Student: The target is aralkylamine N-acetyltransferase from the ananassae subgroup.

Target sequence: MTTNTKDGITIRPMTEDDLDTVSDFVVNNFLVDEPLTGTIDWTKYPTVKDKMDEKHRAMRQQGLSLTAVDDNKNGEIVGFCLAVSQTQEDLESKLPVIERSPPEIAAILKLGDYMQRKVDIFKLYGVDKVLYSHMTFVKPGMRGKQVGSRLAQTLIQLGRTQGFKVMTAMCSSFFSGNQKEALGMKIVFQQPYAEYKDDEGKVIFSPPAPHTRARMLAMEL

Starting minibinder: MSRRSEEDAEDRAAARRAFEEFRREMEAGNRDDALLLLVLMASIMSVRARRLLFDLVDEFLDERRR

Tutor: Every structure and outcome here is computed, and none has been confirmed by experiment.

Student: The binder's Ile44, in helix 2, rests against the target's Lys55 and Ala58. Would I44T be preferred over the starting sequence?

Tutor: No, the start is predicted to bind far better. The variant has no reliable placement on the target. Threonine is smaller and polar, so it probably covers that helical surface poorly.

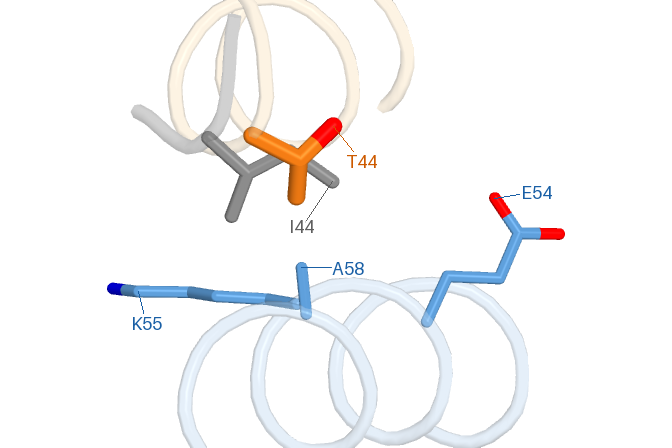
I44T near the target's Glu54, Lys55 and Ala58, with the old side chain gray, the new one orange and target residues blue. The close-ups each come from a single predicted structure, whose polar contacts are dashed; the text counts only contacts that most of the models share.

Student: Binder Asp33, early in helix 2, meets the target's Tyr45, Pro46 and Thr47 loop and hydrogen-bonds to Thr47. Should D33I keep, gain or lose binding?

Tutor: It is expected to lose a great deal, and no dependable complex emerges. Isoleucine's side chain cannot hydrogen-bond, which likely removes an anchor.

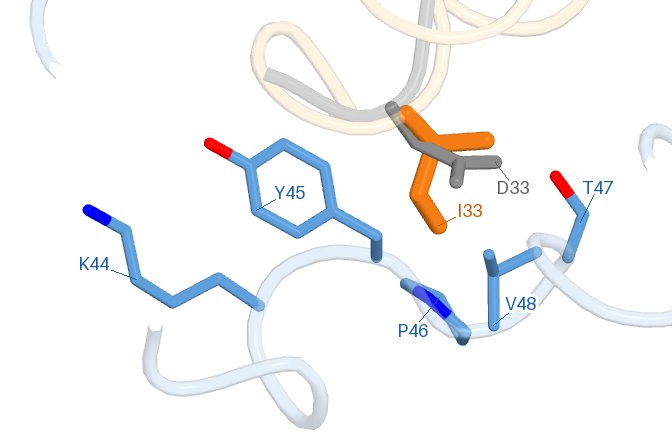
D33I overlaid on the earlier pose, beside target residues Lys44 through Val48.

Student: Binder Ala42, in helix 2, only grazes the target's Val97. Is A42V predicted to be an improvement?

Tutor: No, a large step backward, with the binding mode left uncertain. There may be no room for a branched side chain, and valine also favors helices less than alanine does.

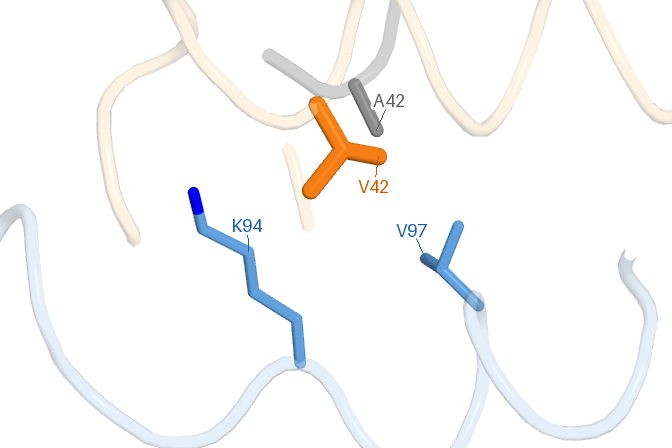
A42V near the target's Lys94 and Val97.

Student: Binder Arg50, in helix 3, hydrogen-bonds to the target's Ser93. Would R50N be preferred?

Tutor: No, the parent sequence is predicted to bind much better. This candidate finds no convincing position. Asparagine can form hydrogen bonds, but it probably lacks the reach.

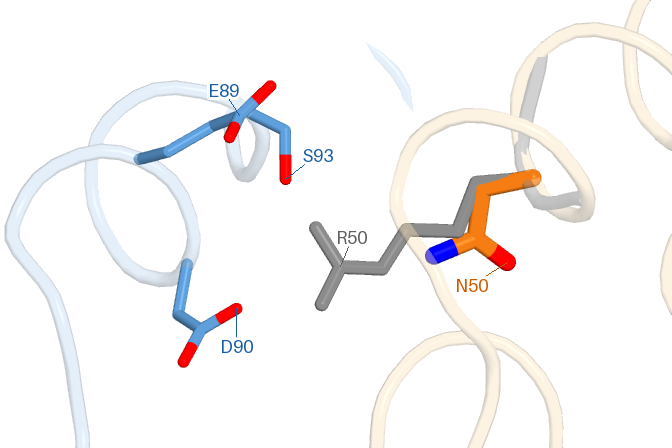
R50N overlaid on the earlier pose, with the target's Glu89, Asp90 and Ser93.

Student: Back at binder Asp33, with its bond to target Thr47, what is expected of D33Y?

Tutor: A heavy loss of predicted binding, again without a trustworthy pose. Neither isoleucine nor tyrosine substitutes, suggesting that this loop wants a short polar partner.

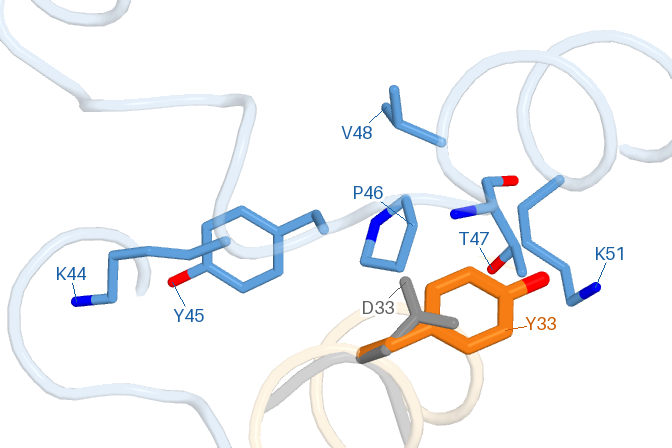
D33Y overlaid on the earlier pose, with the target's Lys44 through Val48 and Lys51.

Student: Binder Glu25, in helix 1, has no consistent target contact. Is E25D a predicted improvement?

Tutor: Yes, and it becomes the parent sequence. Asp25 forms a salt bridge with the target's Lys51, so the shorter side chain apparently places the charge better. Binder Leu36, Leu40 and Ala42 also gain packing against target Lys51, Lys55 and Val97, respectively.

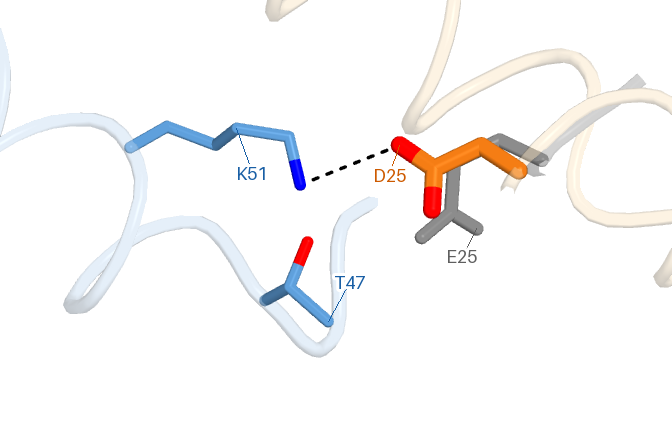
E25D near the target's Thr47 and Lys51.

Student: Binder Asp32, in helix 2, lies against the target's Tyr45. Would D32N be preferred over the new parent sequence?

Tutor: Yes, it is predicted to bind far better, and it is carried forward. Asn32 still lies against Tyr45. Binder Arg17 gains a salt bridge to target Glu54, though it also nears target Arg57, and binder Arg3 nears target Lys129, both like-charge encounters. A neutral amide may suit the aromatic neighbor, but the contacts don't explain so large a gain.

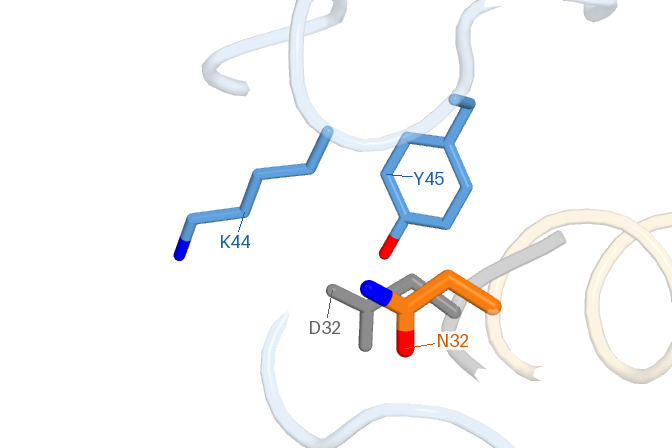
D32N beside the target's Lys44 and Tyr45.

Student: Binder Met41, in helix 2, leans on the target's Glu54 and Lys55. Does M41D keep, gain or lose binding?

Tutor: It is likely to lose a lot. Asp41 puts a negative charge near Glu54 and gives up methionine's packing, so repulsion is a plausible cause. Binder Arg17's salt bridge also disappears.

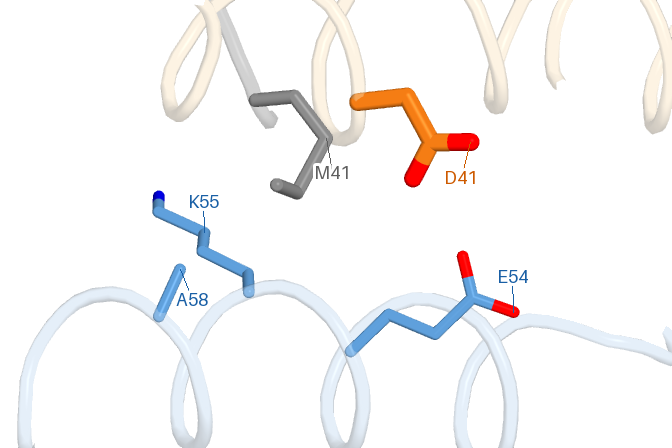
M41D with the target's Glu54, Lys55 and Ala58.

Student: Binder Leu37, in the same helix, touches the target's Lys51 and Glu54. Is L37Y predicted to improve things?

Tutor: No, it is roughly equal, so Leu37 stays. Tyrosine keeps both contacts and hydrogen-bonds to Glu54, while binder Arg17 loses its bridge to that residue. The position seems to have room for a ring, with no net benefit.

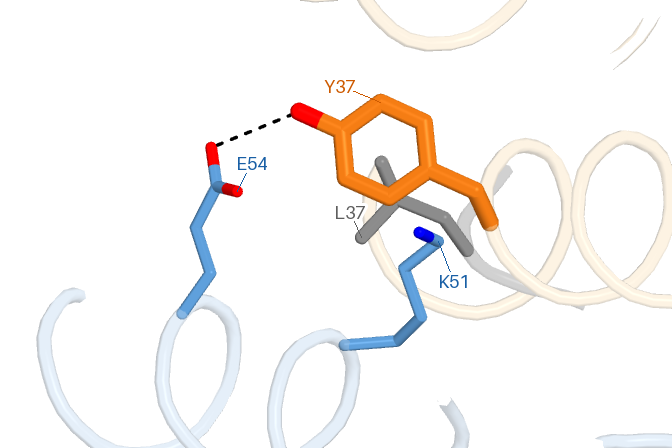
L37Y beside the target's Lys51 and Glu54.

Student: Binder Leu40, mid-helix 2, sits against the target's Lys51, Met52 and Lys55. Would L40F be preferred?

Tutor: No, the parent sequence is predicted to bind better. Phe40 keeps those neighbors and reaches target Val48 too, but binder Arg17's bridge is lost. The bulkier ring may shift the helix, so extra contact need not mean a better fit.

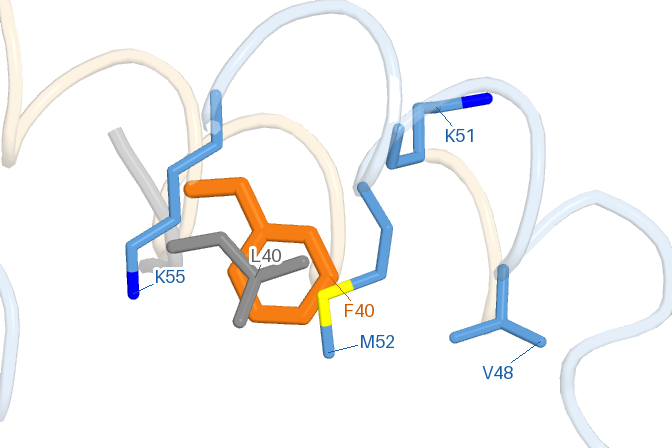
L40F among the target's Val48, Lys51, Met52 and Lys55.

Student: Binder Leu36, in helix 2, nestles among the target's Trp42, Tyr45, Val48 and Lys51. How should L36T fare?

Tutor: Expect a large loss of binding, with no reliable complex. Threonine is probably too short and polar to fill this largely hydrophobic hollow.

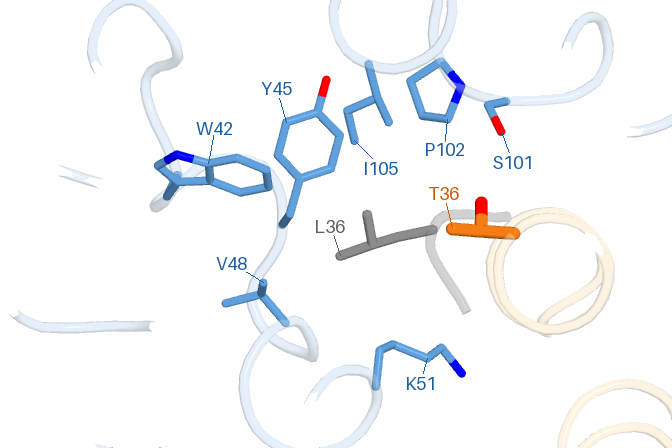
L36T with the target's Trp42, Tyr45, Val48, Lys51 and Ile105.

Student: Is L40Q, replacing the binder leucine against target Lys51, Met52 and Lys55, a predicted improvement?

Tutor: No, a big step backward, and the pose becomes uncertain. An amide likely pairs poorly with methionine and the lysines' hydrocarbon stems. Together with phenylalanine, this suggests that both shape and nonpolar character matter here.

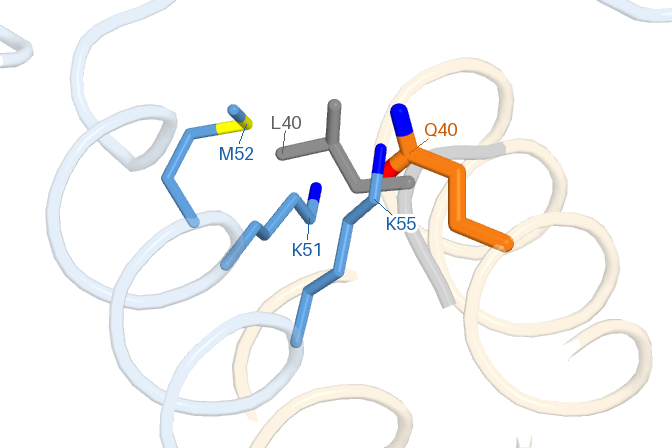
L40Q beside the target's Lys51, Met52 and Lys55.

Student: Binder Asn30, in the loop before helix 2, makes no lasting target contact. Would N30R be preferred?

Tutor: Yes, it is predicted to bind better and joins E25D and D32N in the parent sequence. Arg30 lies against target Thr47, probably thanks to its length. Binder Arg50 also settles against target Lys94, and binder Arg3 no longer sits near Lys129.

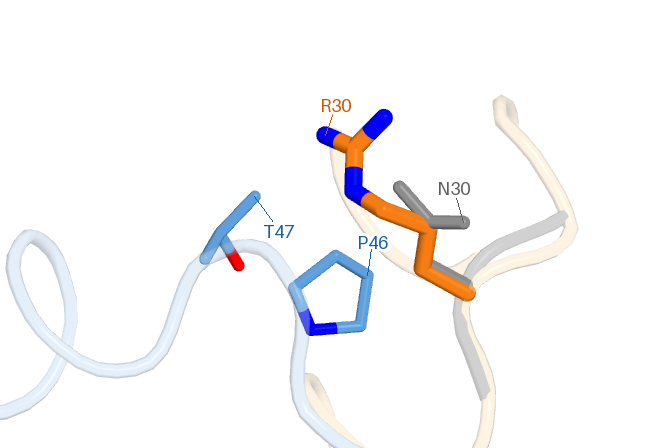
N30R near the target's Pro46 and Thr47.

Student: Binder Leu36 now touches target Ile105 as well as Trp42, Tyr45, Val48 and Lys51. Does L36K keep, gain or lose binding?

Tutor: It is expected to lose badly, with no credible placement. Lysine would presumably bury a positive charge among nonpolar groups and beside Lys51. As with threonine, polarity seems unwelcome.

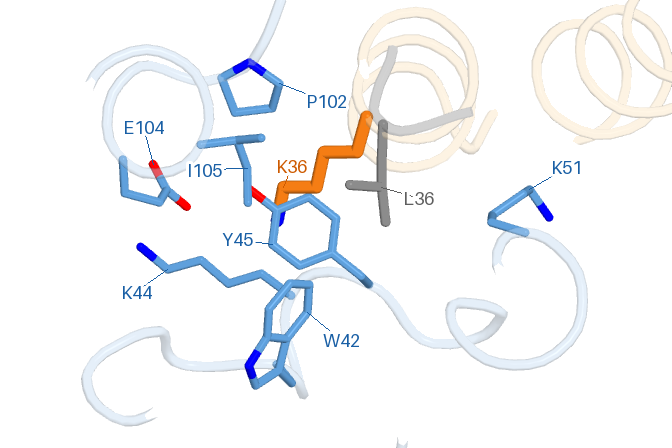
L36K overlaid on the earlier pose, with the target's Trp42, Tyr45, Lys51 and Ile105.

Student: Is R30F, replacing the binder loop arginine that touches target Thr47, predicted to be an improvement?

Tutor: No, a step backward. Phe30 rests on target Pro46 instead, and binder Arg17 loses its bridge to Glu54. A long, flexible, polar side chain may suit this edge better than a rigid ring.

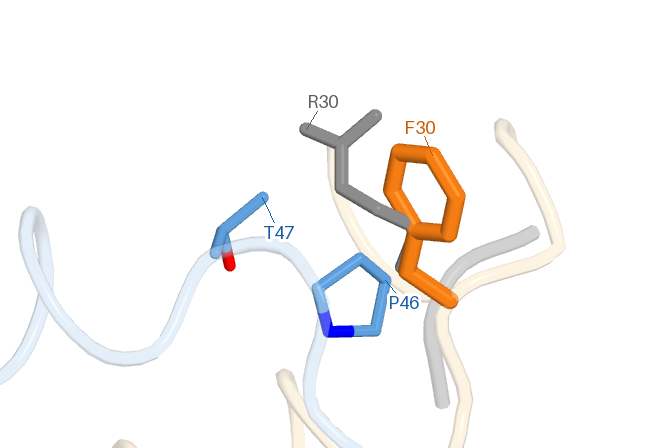
R30F near the target's Pro46 and Thr47.

Student: Binder Val39, in helix 2, contacts the target's Ile98, Ser101 and Leu109. Would V39F be preferred?

Tutor: No, neither is predicted to bind better, and valine stays. Phe39 keeps Leu109 and trades the others for target Ile105. This hydrophobic patch appears to accept either size.

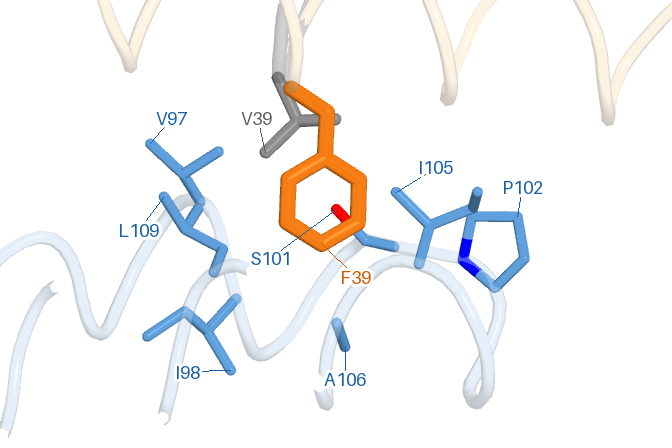
V39F among the target's Ile98, Ser101, Ile105 and Leu109.

Student: Binder Asp25 has its salt bridge to target Lys51. What should D25L do to binding?

Tutor: A steep loss is predicted, and the variant has no dependable pose. Leucine cannot pair with lysine's charge. Yet glutamate was tolerated without a steady bridge, so losing negative charge in this region, or exposing a greasy side chain, may matter too.

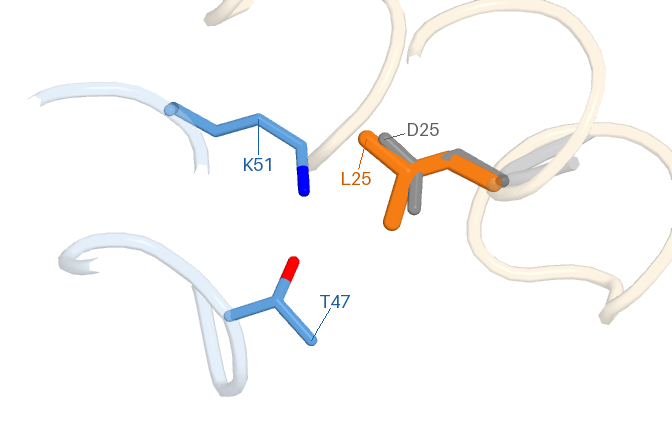
D25L overlaid on the earlier pose, near the target's Thr47 and Lys51.

Student: Binder Arg51, in helix 3, forms a salt bridge with the target's Glu92. Is R51I a predicted improvement?

Tutor: No, it is about level, so arginine stays. Ile51 makes no persistent target contact, which suggests that this bridge contributes little.

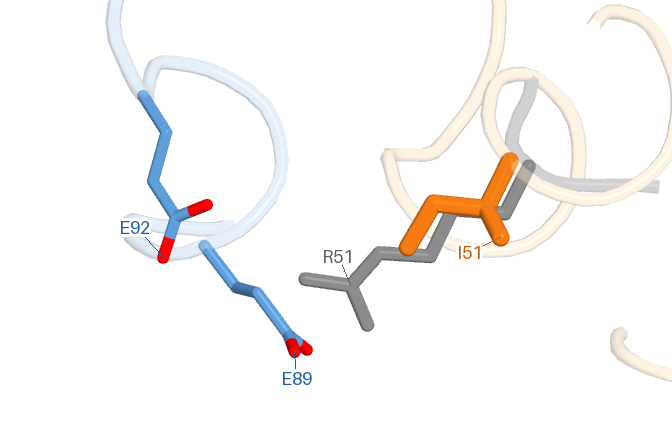
R51I near the target's Glu89 and Glu92.

Student: Which design comes out best overall?

Tutor: The E25D/N30R/D32N variant, which has a confidently modelled interface and is predicted to bind far better than the start.

Its sequence: MSRRSEEDAEDRAAARRAFEEFRRDMEAGRRNDALLLLVLMASIMSVRARRLLFDLVDEFLDERRR

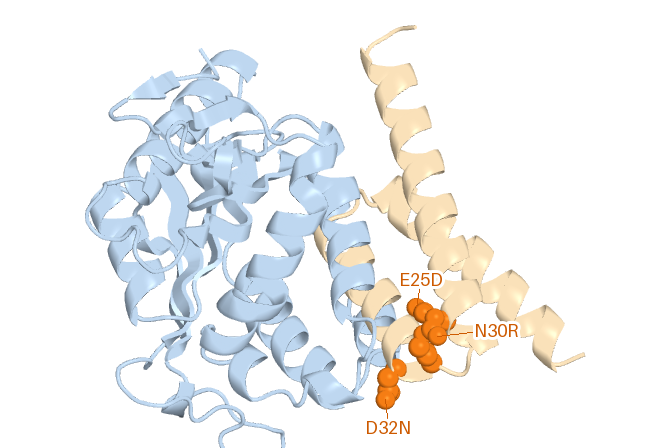
The whole final complex, with the target pale blue, the binder pale orange and the changed side chains as orange spheres.

Student: What does this target want from a binder?

Tutor: The predictions favor a nonpolar face on binder helix 2: Leu36 in the hollow by target Trp42, Tyr45 and Val48, Leu40 against Met52, Ile44 against Lys55 and Met59, Met41 over Glu54 and Lys55, and a small Ala42 by Val97. Binder positions 37 and 39 tolerate aromatic rings without gaining from them.

Around that face, they favor short, hydrogen-bonding Asp33 and long Arg30 at target Thr47, neutral Asn32 at Tyr45, and acidic Asp25 at Lys51. In helix 3, Arg50 is favored for its reach to the target's surface around Asp90 and Lys94, while Arg51 seems dispensable.

They argue against polar swaps at binder positions 36, 40 and 44, an acid at 41, extra bulk at 40 or 42, a short side chain at 50, and greasy replacements at 25, 30 or 33.